# Designing a minibinder against the DUF1876 domain-containing protein from Catellatospora

Target sequence: MANRTRWIIELDIEEDSEERSTYAVARLRRDGAVLEATGTAHRHPRDLDLARVGDDLAAARALVELASALQTDAGQVLEKFGANPPPQP

Starting binder sequence: SKELSDEEFEKLIDEFAEIIEENLNKVLKAKKEGKIKSKSDAKNAYNNFFLAALRLANKFAEKVDGYGGSIRLLKIVKSAAEELKKKLEQ

Modelled complex:
Amino acid sequence: MANRTRWIIELDIEEDSEERSTYAVARLRRDGAVLEATGTAHRHPRDLDLARVGDDLAAARALVELASALQTDAGQVLEKFGANPPPQP
Amino acid sequence: SKELSDEEFEKLIDEFAEIIEENLNKVLKAKKEGKIKSKSDAKNAYNNFFLAALRLANKFAEKVDGYGGSIRLLKIVKSAAEELKKKLEQ
């Protein structure tokens, strides 16, 4: 039987009209810990004020940073096992 | 913050495009030298290029400011990723 793992990533998006900025936080909860990344988007005054664009940009940036964090973690785990190999079954 | 002139904006976009092109050419050189052999190697190279390019676009987006600049950067990444995908399949 295949072993399956399910993760859920939560995106929290906040729009600040005074700063013309959108902030996104992506959170992955696994093994009792939280891996978190953020992204921002800033609207120039000449841009159309379309909330969907800011939301999409900020969220995408947070997700890119989260993906990078997972790659870094994978590399660190491999270095740890290379220095301290796990017990063989 | 101070608004960029059209010339300053285009210089930043050109700088970004040059870095992306350089990174694209490094991957293509590795393929021509036989360092990317399997479909798995090609997929890994593509994914690493794309993620790194998107991270660089995030950093440049802080400099170019605004939605228009952000979209220009992402179009450059998309075009380069499509070119790399096609050439890795050859």

Every structure and outcome here reflects how a predictive model sees the interface, and none is a laboratory measurement.

## Variant 1

What does L54V/A61V/D65M/L74F do to the starting binder? In its second helix, L54 packs against target V64 and A61 grazes target R61. Binder loop residue D65 rests on target H42 and hydrogen-bonds to it, while L74, in the third helix, brushes target L57.

Result: The modelled interface deteriorates sharply, leaving no reliable binding pose. Methionine cannot replace aspartate's hydrogen bond and valine has less reach than leucine, but any of the mutations could be responsible.

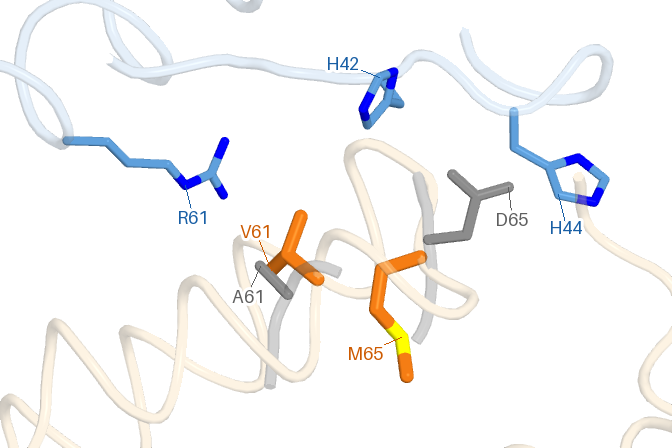
Binder mutations D65M and A61V near target H42, H44 and R61, with old side chains in gray, new ones in orange and target residues in blue. Dashes in these pictures mark polar contacts in a single prediction; only those that persist from model to model count as bonds in the text.

## Variant 2

How does L54V/N58M/Y67L/S70F fare? Binder L54 and N58 lie against target V64 and R61, respectively. In the binder's third helix, Y67 packs against target H42, R43, D47, V53, G54 and L57, hydrogen-bonding to D47 and G54. Binder S70 touches target L57 and hydrogen-bonds to R61.

Result: There is a severe deterioration in the modelled interface, and the binder has no dependable placement. Removing the tyrosine ring and the serine hydroxyl together may cost too much, though neither effect is isolated.

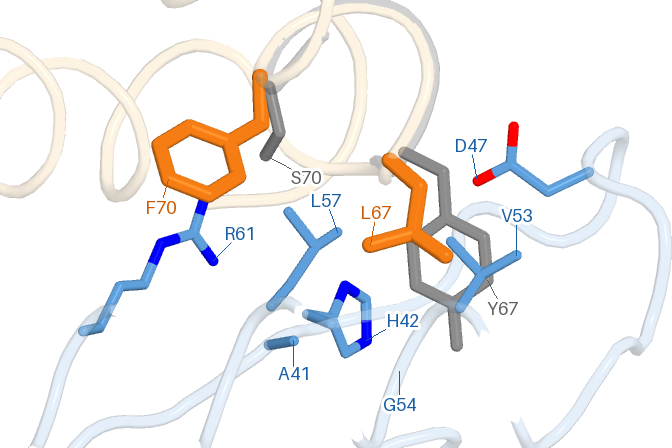
Binder mutations Y67L and S70F, laid onto the earlier design's pose, near target H42, D47, V53, L57 and R61.

## Variant 3

What follows from E3K/Y67I? Binder E3, in the opening loop, forms a salt bridge with target R46, and binder Y67 spans the target's H42 to L57 patch.

Result: Again the modelled interface deteriorates badly, with no trustworthy pose. Lysine puts a positive charge where arginine had a negative partner, and branched isoleucine cannot mimic a flat ring. Either could contribute.

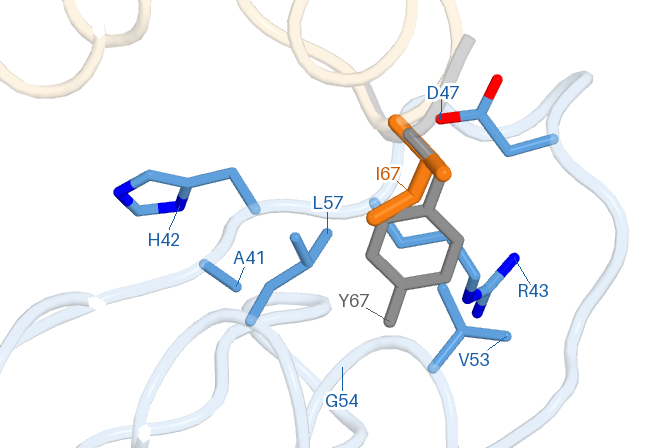
Binder mutation Y67I beside target H42, R43, D47, V53, G54 and L57.

## Variant 4

What happens with F9R/R55L? F9, in the binder's first helix, has no lasting target contact. R55, in the second, packs against target V64 and S68, forms a salt bridge with E65 and hydrogen-bonds to S68.

Result: The modelled interface improves, and this variant becomes the parent sequence. Binder L55 packs against target V64, E65 and S68, while R9 makes no stable contact. Binder N58 gains hydrogen bonds to target E65 and the R61 backbone, although binder L51 leaves target V64. Leucine may suit this helix face while freeing E65 for asparagine, but the mutations are not tested separately.

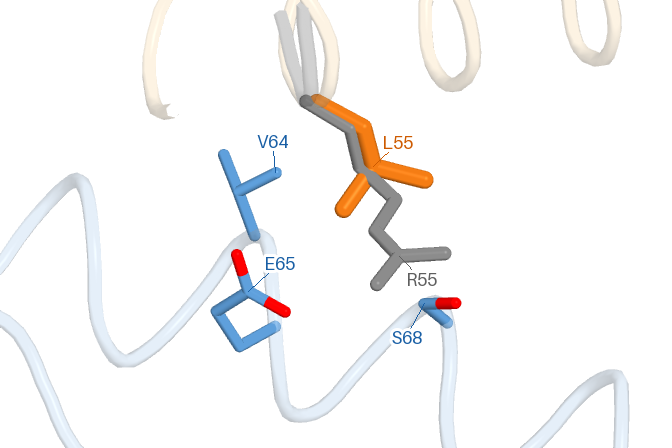
Binder mutation R55L facing target V64, E65 and S68.

## Variant 5

Does G68Q make a difference? G68 sits near the start of the binder's third helix, only just reaching target D47.

Result: The mutation improves the modelled interface and joins the parent sequence. Binder Q68 hydrogen-bonds to target D47 through its own backbone. Glutamine favors a helix more than flexible glycine does, so it may hold that backbone in a useful position.

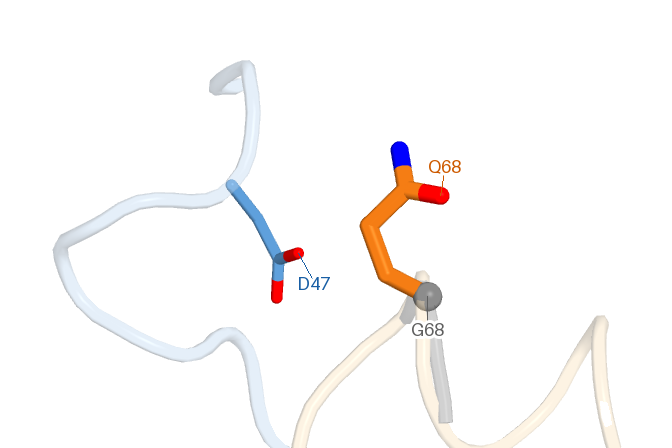
Binder mutation G68Q next to target D47.

## Variant 6

What is the effect of Y67P alone? Binder Y67 covers the target's H42 to L57 patch with its ring and hydrogen-bonds to target D47 through its backbone.

Result: The modelled interface deteriorates drastically, and no convincing pose emerges. Proline has neither an aromatic ring nor a backbone NH, so it probably gives up both the packing and the hydrogen bond.

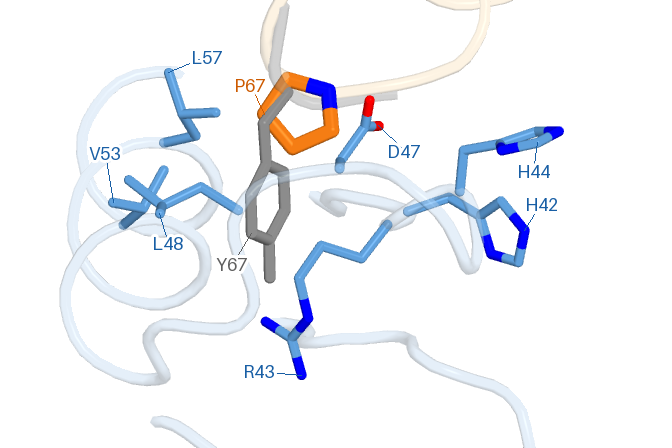
Binder mutation Y67P among target H42, R43, D47, V53 and L57.

## Variant 7

How does the binder respond to L51M? L51, in its second helix, lies against target A67 and Q71.

Result: The modelled interface is essentially unchanged, and the parent sequence keeps its leucine. Binder M51 holds on to target A67 but loses Q71. This edge of the site seems to tolerate another hydrophobic side chain of similar size.

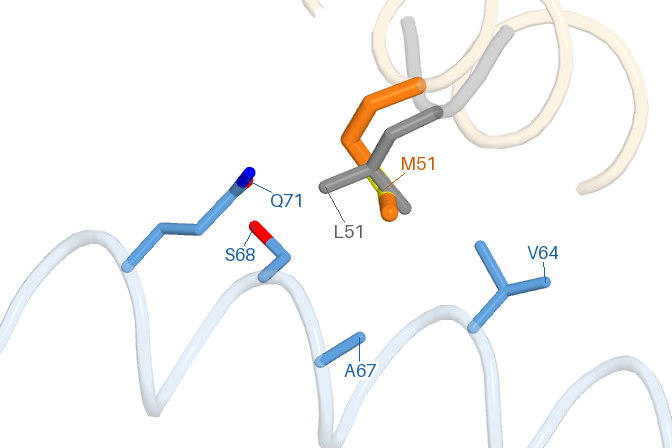
Binder mutation L51M near target V64, A67, S68 and Q71.

## Variant 8

What about Y67T? This puts a short, hydroxyl-bearing side chain where binder Y67 packs against target H42, R43, D47, V53, G54 and L57.

Result: A steep deterioration of the modelled interface follows. Binder T67 keeps the backbone bond to target D47 and adds another hydrogen bond to it, but its packing shrinks to R43, V53 and L57. Binder Q68 loses its bond to target D47, and binder S70 leaves target L57. An added polar contact apparently cannot replace the ring's coverage.

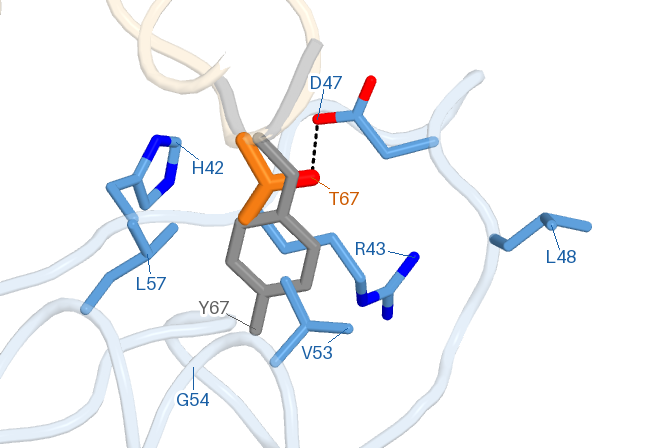
Binder mutation Y67T with target H42, R43, D47, V53, G54 and L57.

## Variant 9

How does Y67L fare by itself? Leucine is hydrophobic and nonaromatic, and here it replaces the binder tyrosine lying across target H42, R43, D47, V53, G54 and L57.

Result: The modelled interface deteriorates greatly. Binder L67 retains target R43, D47 and V53, along with the backbone bond, but misses H42, G54 and L57. Binder I71 now reaches target L57 as S70 leaves it, and binder N58 and Q68 lose their bonds to the target's R61 backbone and D47, respectively. Hydrophobicity seems insufficient without the ring's shape and reach.

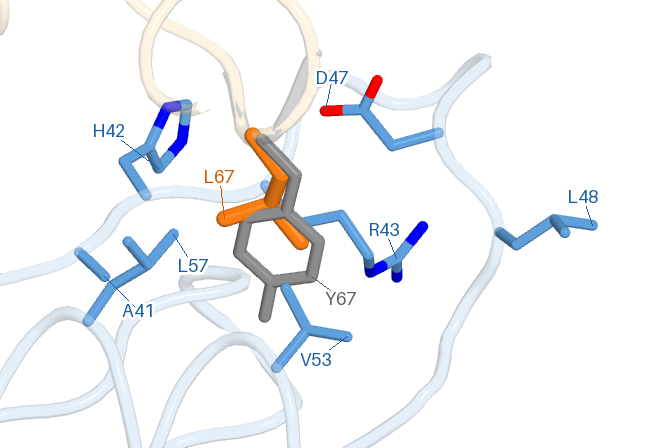
Binder mutation Y67L near target H42, R43, D47, V53 and L57.

## Variant 10

What does G66D bring? G66 lies in the loop before the binder's third helix, where its backbone hydrogen-bonds to the backbone of target H42.

Result: The modelled interface deteriorates. Binder D66 packs against target H44 and forms a salt bridge with R46, but sits close to the like charge of D47. Both its backbone bond to target H42 and binder D65's bond to that histidine disappear. Repulsion and the loss of glycine's conformational freedom probably outweigh the new ion pair.

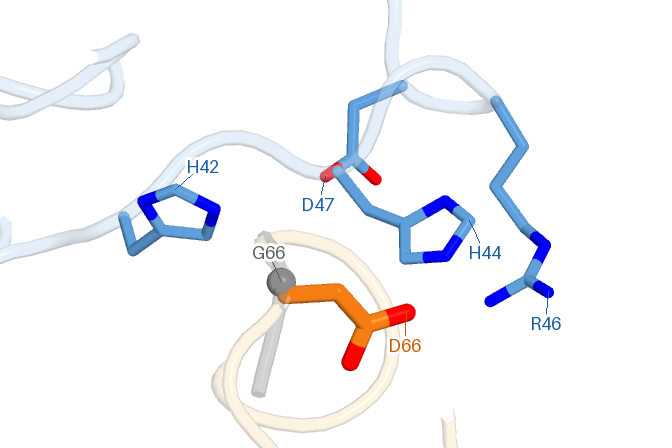
Binder mutation G66D beside target H42, H44, R46 and D47.

## Variant 11

Where does D6F/L51M/L55F/Y67W lead? D6, in the binder's first helix, forms a salt bridge with target R46. Binder L51 touches target A67 and Q71, binder L55 touches target V64, E65 and S68, and binder Y67 covers the target's H42 to L57 patch.

Result: Here the modelled interface deteriorates by a wide margin. Binder F6 has no lasting contact, and M51, F55 and W67 lose target Q71, E65 and H42, respectively. Binder N58 also loses its bond to target E65. Since L51M alone was neutral, suspicion falls on the lost salt bridge or the bulkier rings.

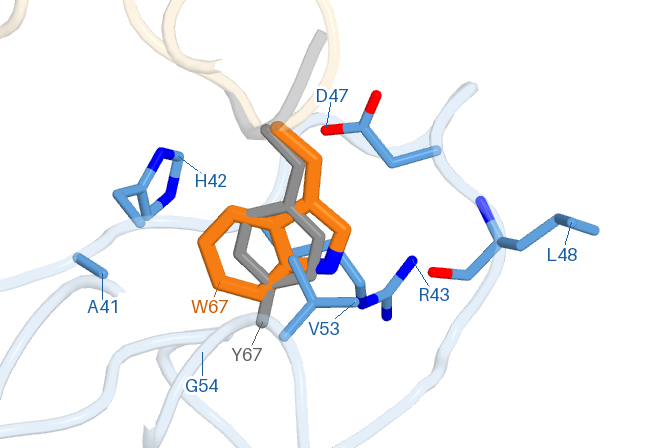
Binder mutation Y67W among target H42, R43, D47, V53 and G54.

## Variant 12

What happens when L54F/L74Y adds aromatic side chains to the binder's second and third helices? Binder L54 packs against target V64, while binder L74 only skims target L57.

Result: The pair makes the modelled interface deteriorate heavily. Binder F54 touches target A60 and V64, and binder Y74 packs against target L57 and hydrogen-bonds to R61. However, binder N58 loses its bonds to target E65 and the R61 backbone. The added bulk may shift the helices, so that new contacts come at the expense of more useful ones.

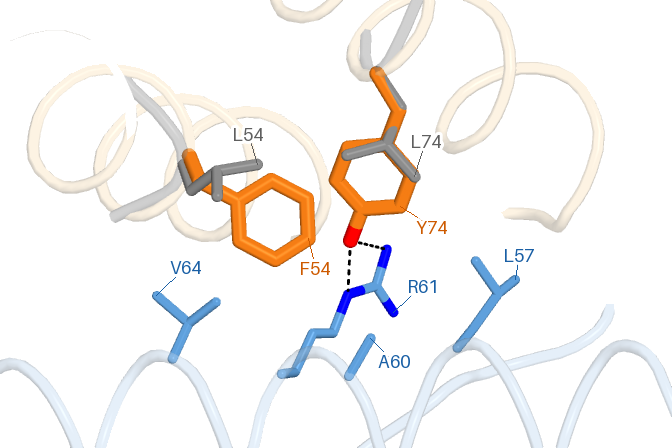
Binder mutations L54F and L74Y facing target L57, A60, R61 and V64.

## Variant 13

How does Y67L/Q68H/I71L/L74I affect the binder's third helix? Y67 covers the target's H42 to L57 patch, Y67 and Q68 make backbone bonds to target D47, and binder I71 and L74 brush target L57.

Result: The modelled interface suffers a major deterioration. Binder L67 misses target G54 and L57, H68 merely grazes target D47, L71 still brushes target L57, and I74 drops out of contact. Binder G66 and S70 lose target H42 and L57, respectively. Y67L was very costly alone and may explain the outcome.

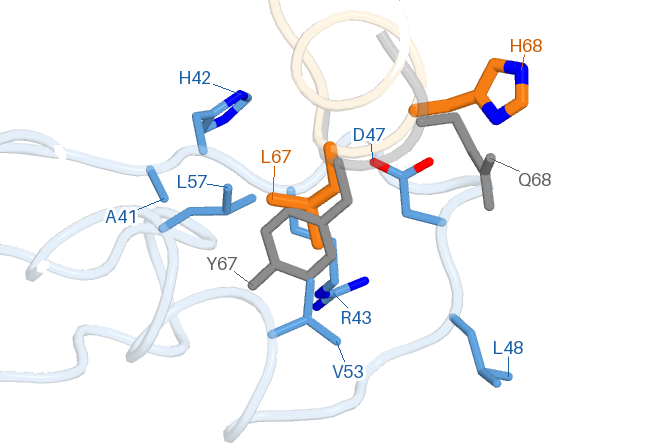
Binder mutations Y67L and Q68H near target H42, R43, D47, V53 and L57.

## Variant 14

What does Y67H do? It offers a smaller, more polar aromatic ring where binder Y67 meets target H42, R43, D47, V53, G54 and L57.

Result: The modelled interface deteriorates, though less than with proline, threonine or leucine. Binder H67 keeps target R43, D47, V53 and L57 and the backbone bond, but loses H42 and G54. A flat ring probably preserves part of the fit, with histidine too short to complete it.

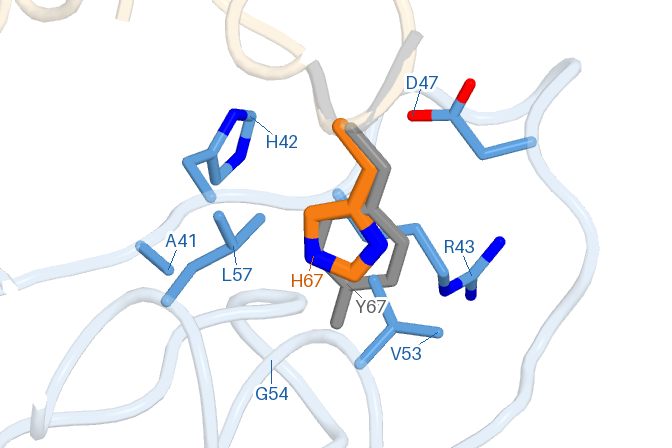
Binder mutation Y67H beside target H42, R43, D47, V53, G54 and L57.

## Variant 15

What comes of F50V/L56I/G69T/L73M? F50 and L56 belong to the binder's second helix, and G69 and L73 to its third. None is in regular contact with the target.

Result: The modelled interface improves, so all four mutations enter the parent sequence. The new residues also stay off the target, and binder D65 even loses its packing and hydrogen bond with target H42. The contacts do not explain the gain, which might come from changed packing within the binder.

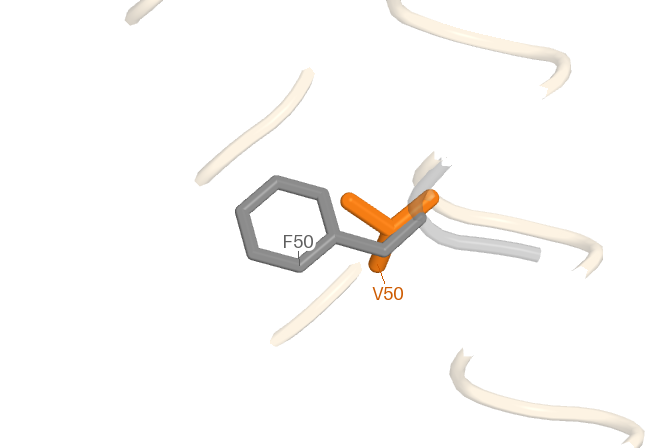
Binder mutation F50V, with no target residue close enough to be drawn.

## Variant 16

How does L51F/L54R/L55Y/Y67V turn out? Binder leucines 51, 54 and 55 together cover the target helix from V64 to Q71, and binder Y67 covers the target's H42 to L57 patch.

Result: The modelled interface deteriorates so much that no credible pose remains. Arginine brings charge against target V64, the new rings add bulk, and valine is far smaller than tyrosine. Disturbing both regions at once is the likely cause.

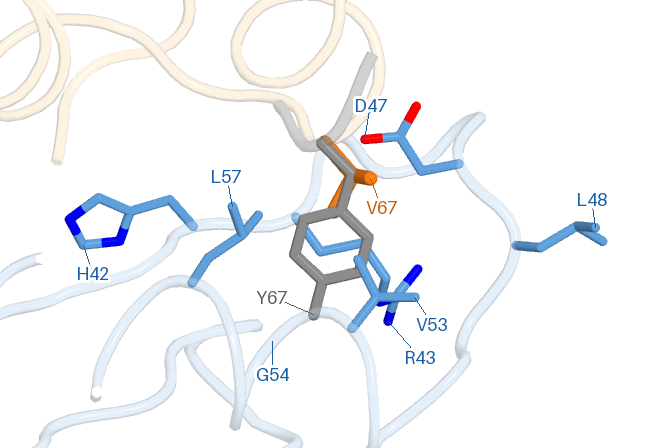
Binder mutation Y67V near target H42, R43, D47, V53, G54 and L57.

## Variant 17

What is the effect of L55M/N58Y? Binder L55 packs against target V64, E65 and S68. Binder N58 rests on target R61 and hydrogen-bonds to its backbone and to E65.

Result: A large deterioration appears in the modelled interface. Binder M55 keeps leucine's partners, whereas Y58 still packs against target R61 but makes neither hydrogen bond. This points toward the loss of asparagine's compact amide, although methionine may contribute.

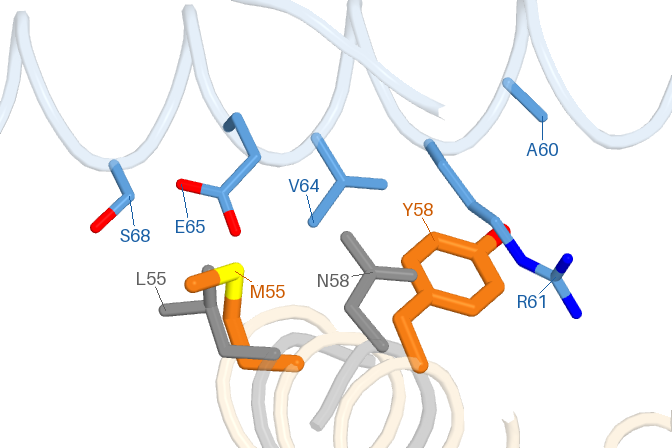
Binder mutations N58Y and L55M facing target R61, V64, E65 and S68.

## Variant 18

What does L55T/G66Y/Y67S/S70G produce? Binder L55 lies on target V64, E65 and S68, and binder G66 bonds to the target H42 backbone. Binder Y67 spans the target's H42 to L57 patch, while S70 touches target L57 and bonds to R61.

Result: The modelled interface deteriorates severely. Binder T55, Y66 and S67 only graze the target, G70 has no lasting contact, and Q68 loses its bond to target D47. Binder E3 gains a hydrogen bond to target H44 and binder N58 reaches target V64, apparently small compensation. A tyrosine at 66 does not seem to substitute for one at 67.

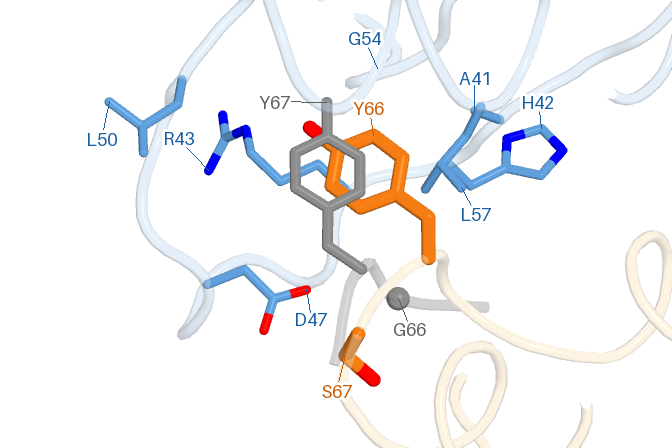
Binder mutations Y67S and G66Y near target H42, R43, D47, G54 and L57.

## Variant 19

How does L54F/N58D fare? Binder L54 packs against target V64, and binder N58 lies on target R61, hydrogen-bonding to its backbone and to E65.

Result: Once more, the modelled interface deteriorates sharply. Binder F54 still touches target V64. Binder D58 packs against target R61 and forms a salt bridge with it, but loses asparagine's hydrogen bonds and sits near negatively charged E65. Binder L55 leaves target E65, while binder D65 regains target H42. Repulsion is a plausible cause, but L54F also appeared in unfavorable variant 12 and may share the blame.

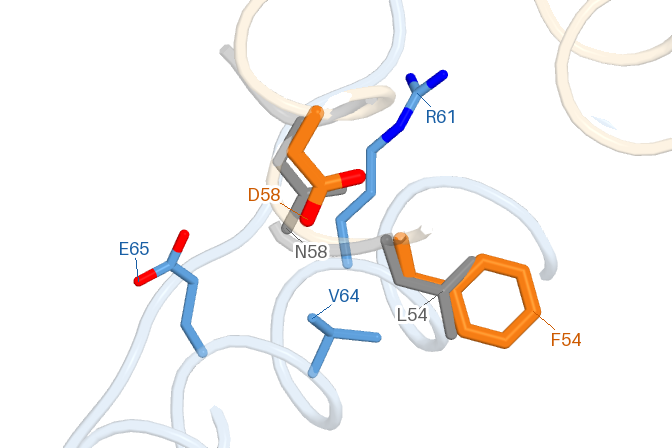
Binder mutations N58D and L54F beside target R61, V64 and E65.

## The final design

The best design is variant 15, which combines F9R/R55L, G68Q and F50V/L56I/G69T/L73M. Its interface is confidently predicted and greatly improved over the start.

Final binder sequence: SKELSDEEREKLIDEFAEIIEENLNKVLKAKKEGKIKSKSDAKNAYNNFVLAALLIANKFAEKVDGYQTSIRMLKIVKSAAEELKKKLEQ

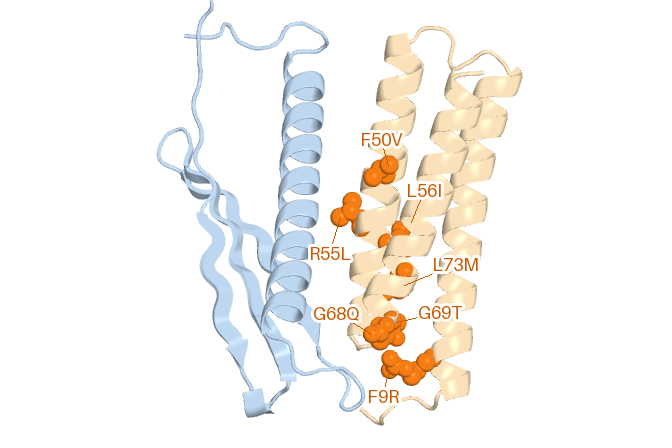
The whole final complex, with the target in pale blue, the binder in pale orange and side chains that differ from the start as orange spheres.

## What this target wants from a binder

The predictions most clearly favor tyrosine at binder position 67, spanning target H42, R43, D47, V53, G54 and L57. Every single substitution tried there is worse, with histidine the least costly. Around it, they favor glycine at 66 for the backbone bond to target H42 and glutamine over glycine at 68, whose backbone bonds to target D47. Binder S70, changed only alongside other residues, supplies a small polar side chain against target L57 and R61.

Along the target helix from V64 to Q71, the predictions favor medium-sized hydrophobic side chains: leucine at binder positions 51, 54 and 55, with methionine tolerated at 51. Binder N58 provides a neutral amide between target R61 and E65. Binder D6 pairs with target R46, although R9 also brings a like charge near that arginine.

The predictions argue against removing the ring at binder position 67 and against acids at 66 or 58, where a salt bridge comes with a nearby negative charge. Large aromatics at 54, 55, 58 and 74 also look unfavorable, though the evidence for these, and for the acid at 58, comes from combined mutations. Overall, the predictions favor preserving the existing packing and hydrogen bonds over adding contacts that displace them.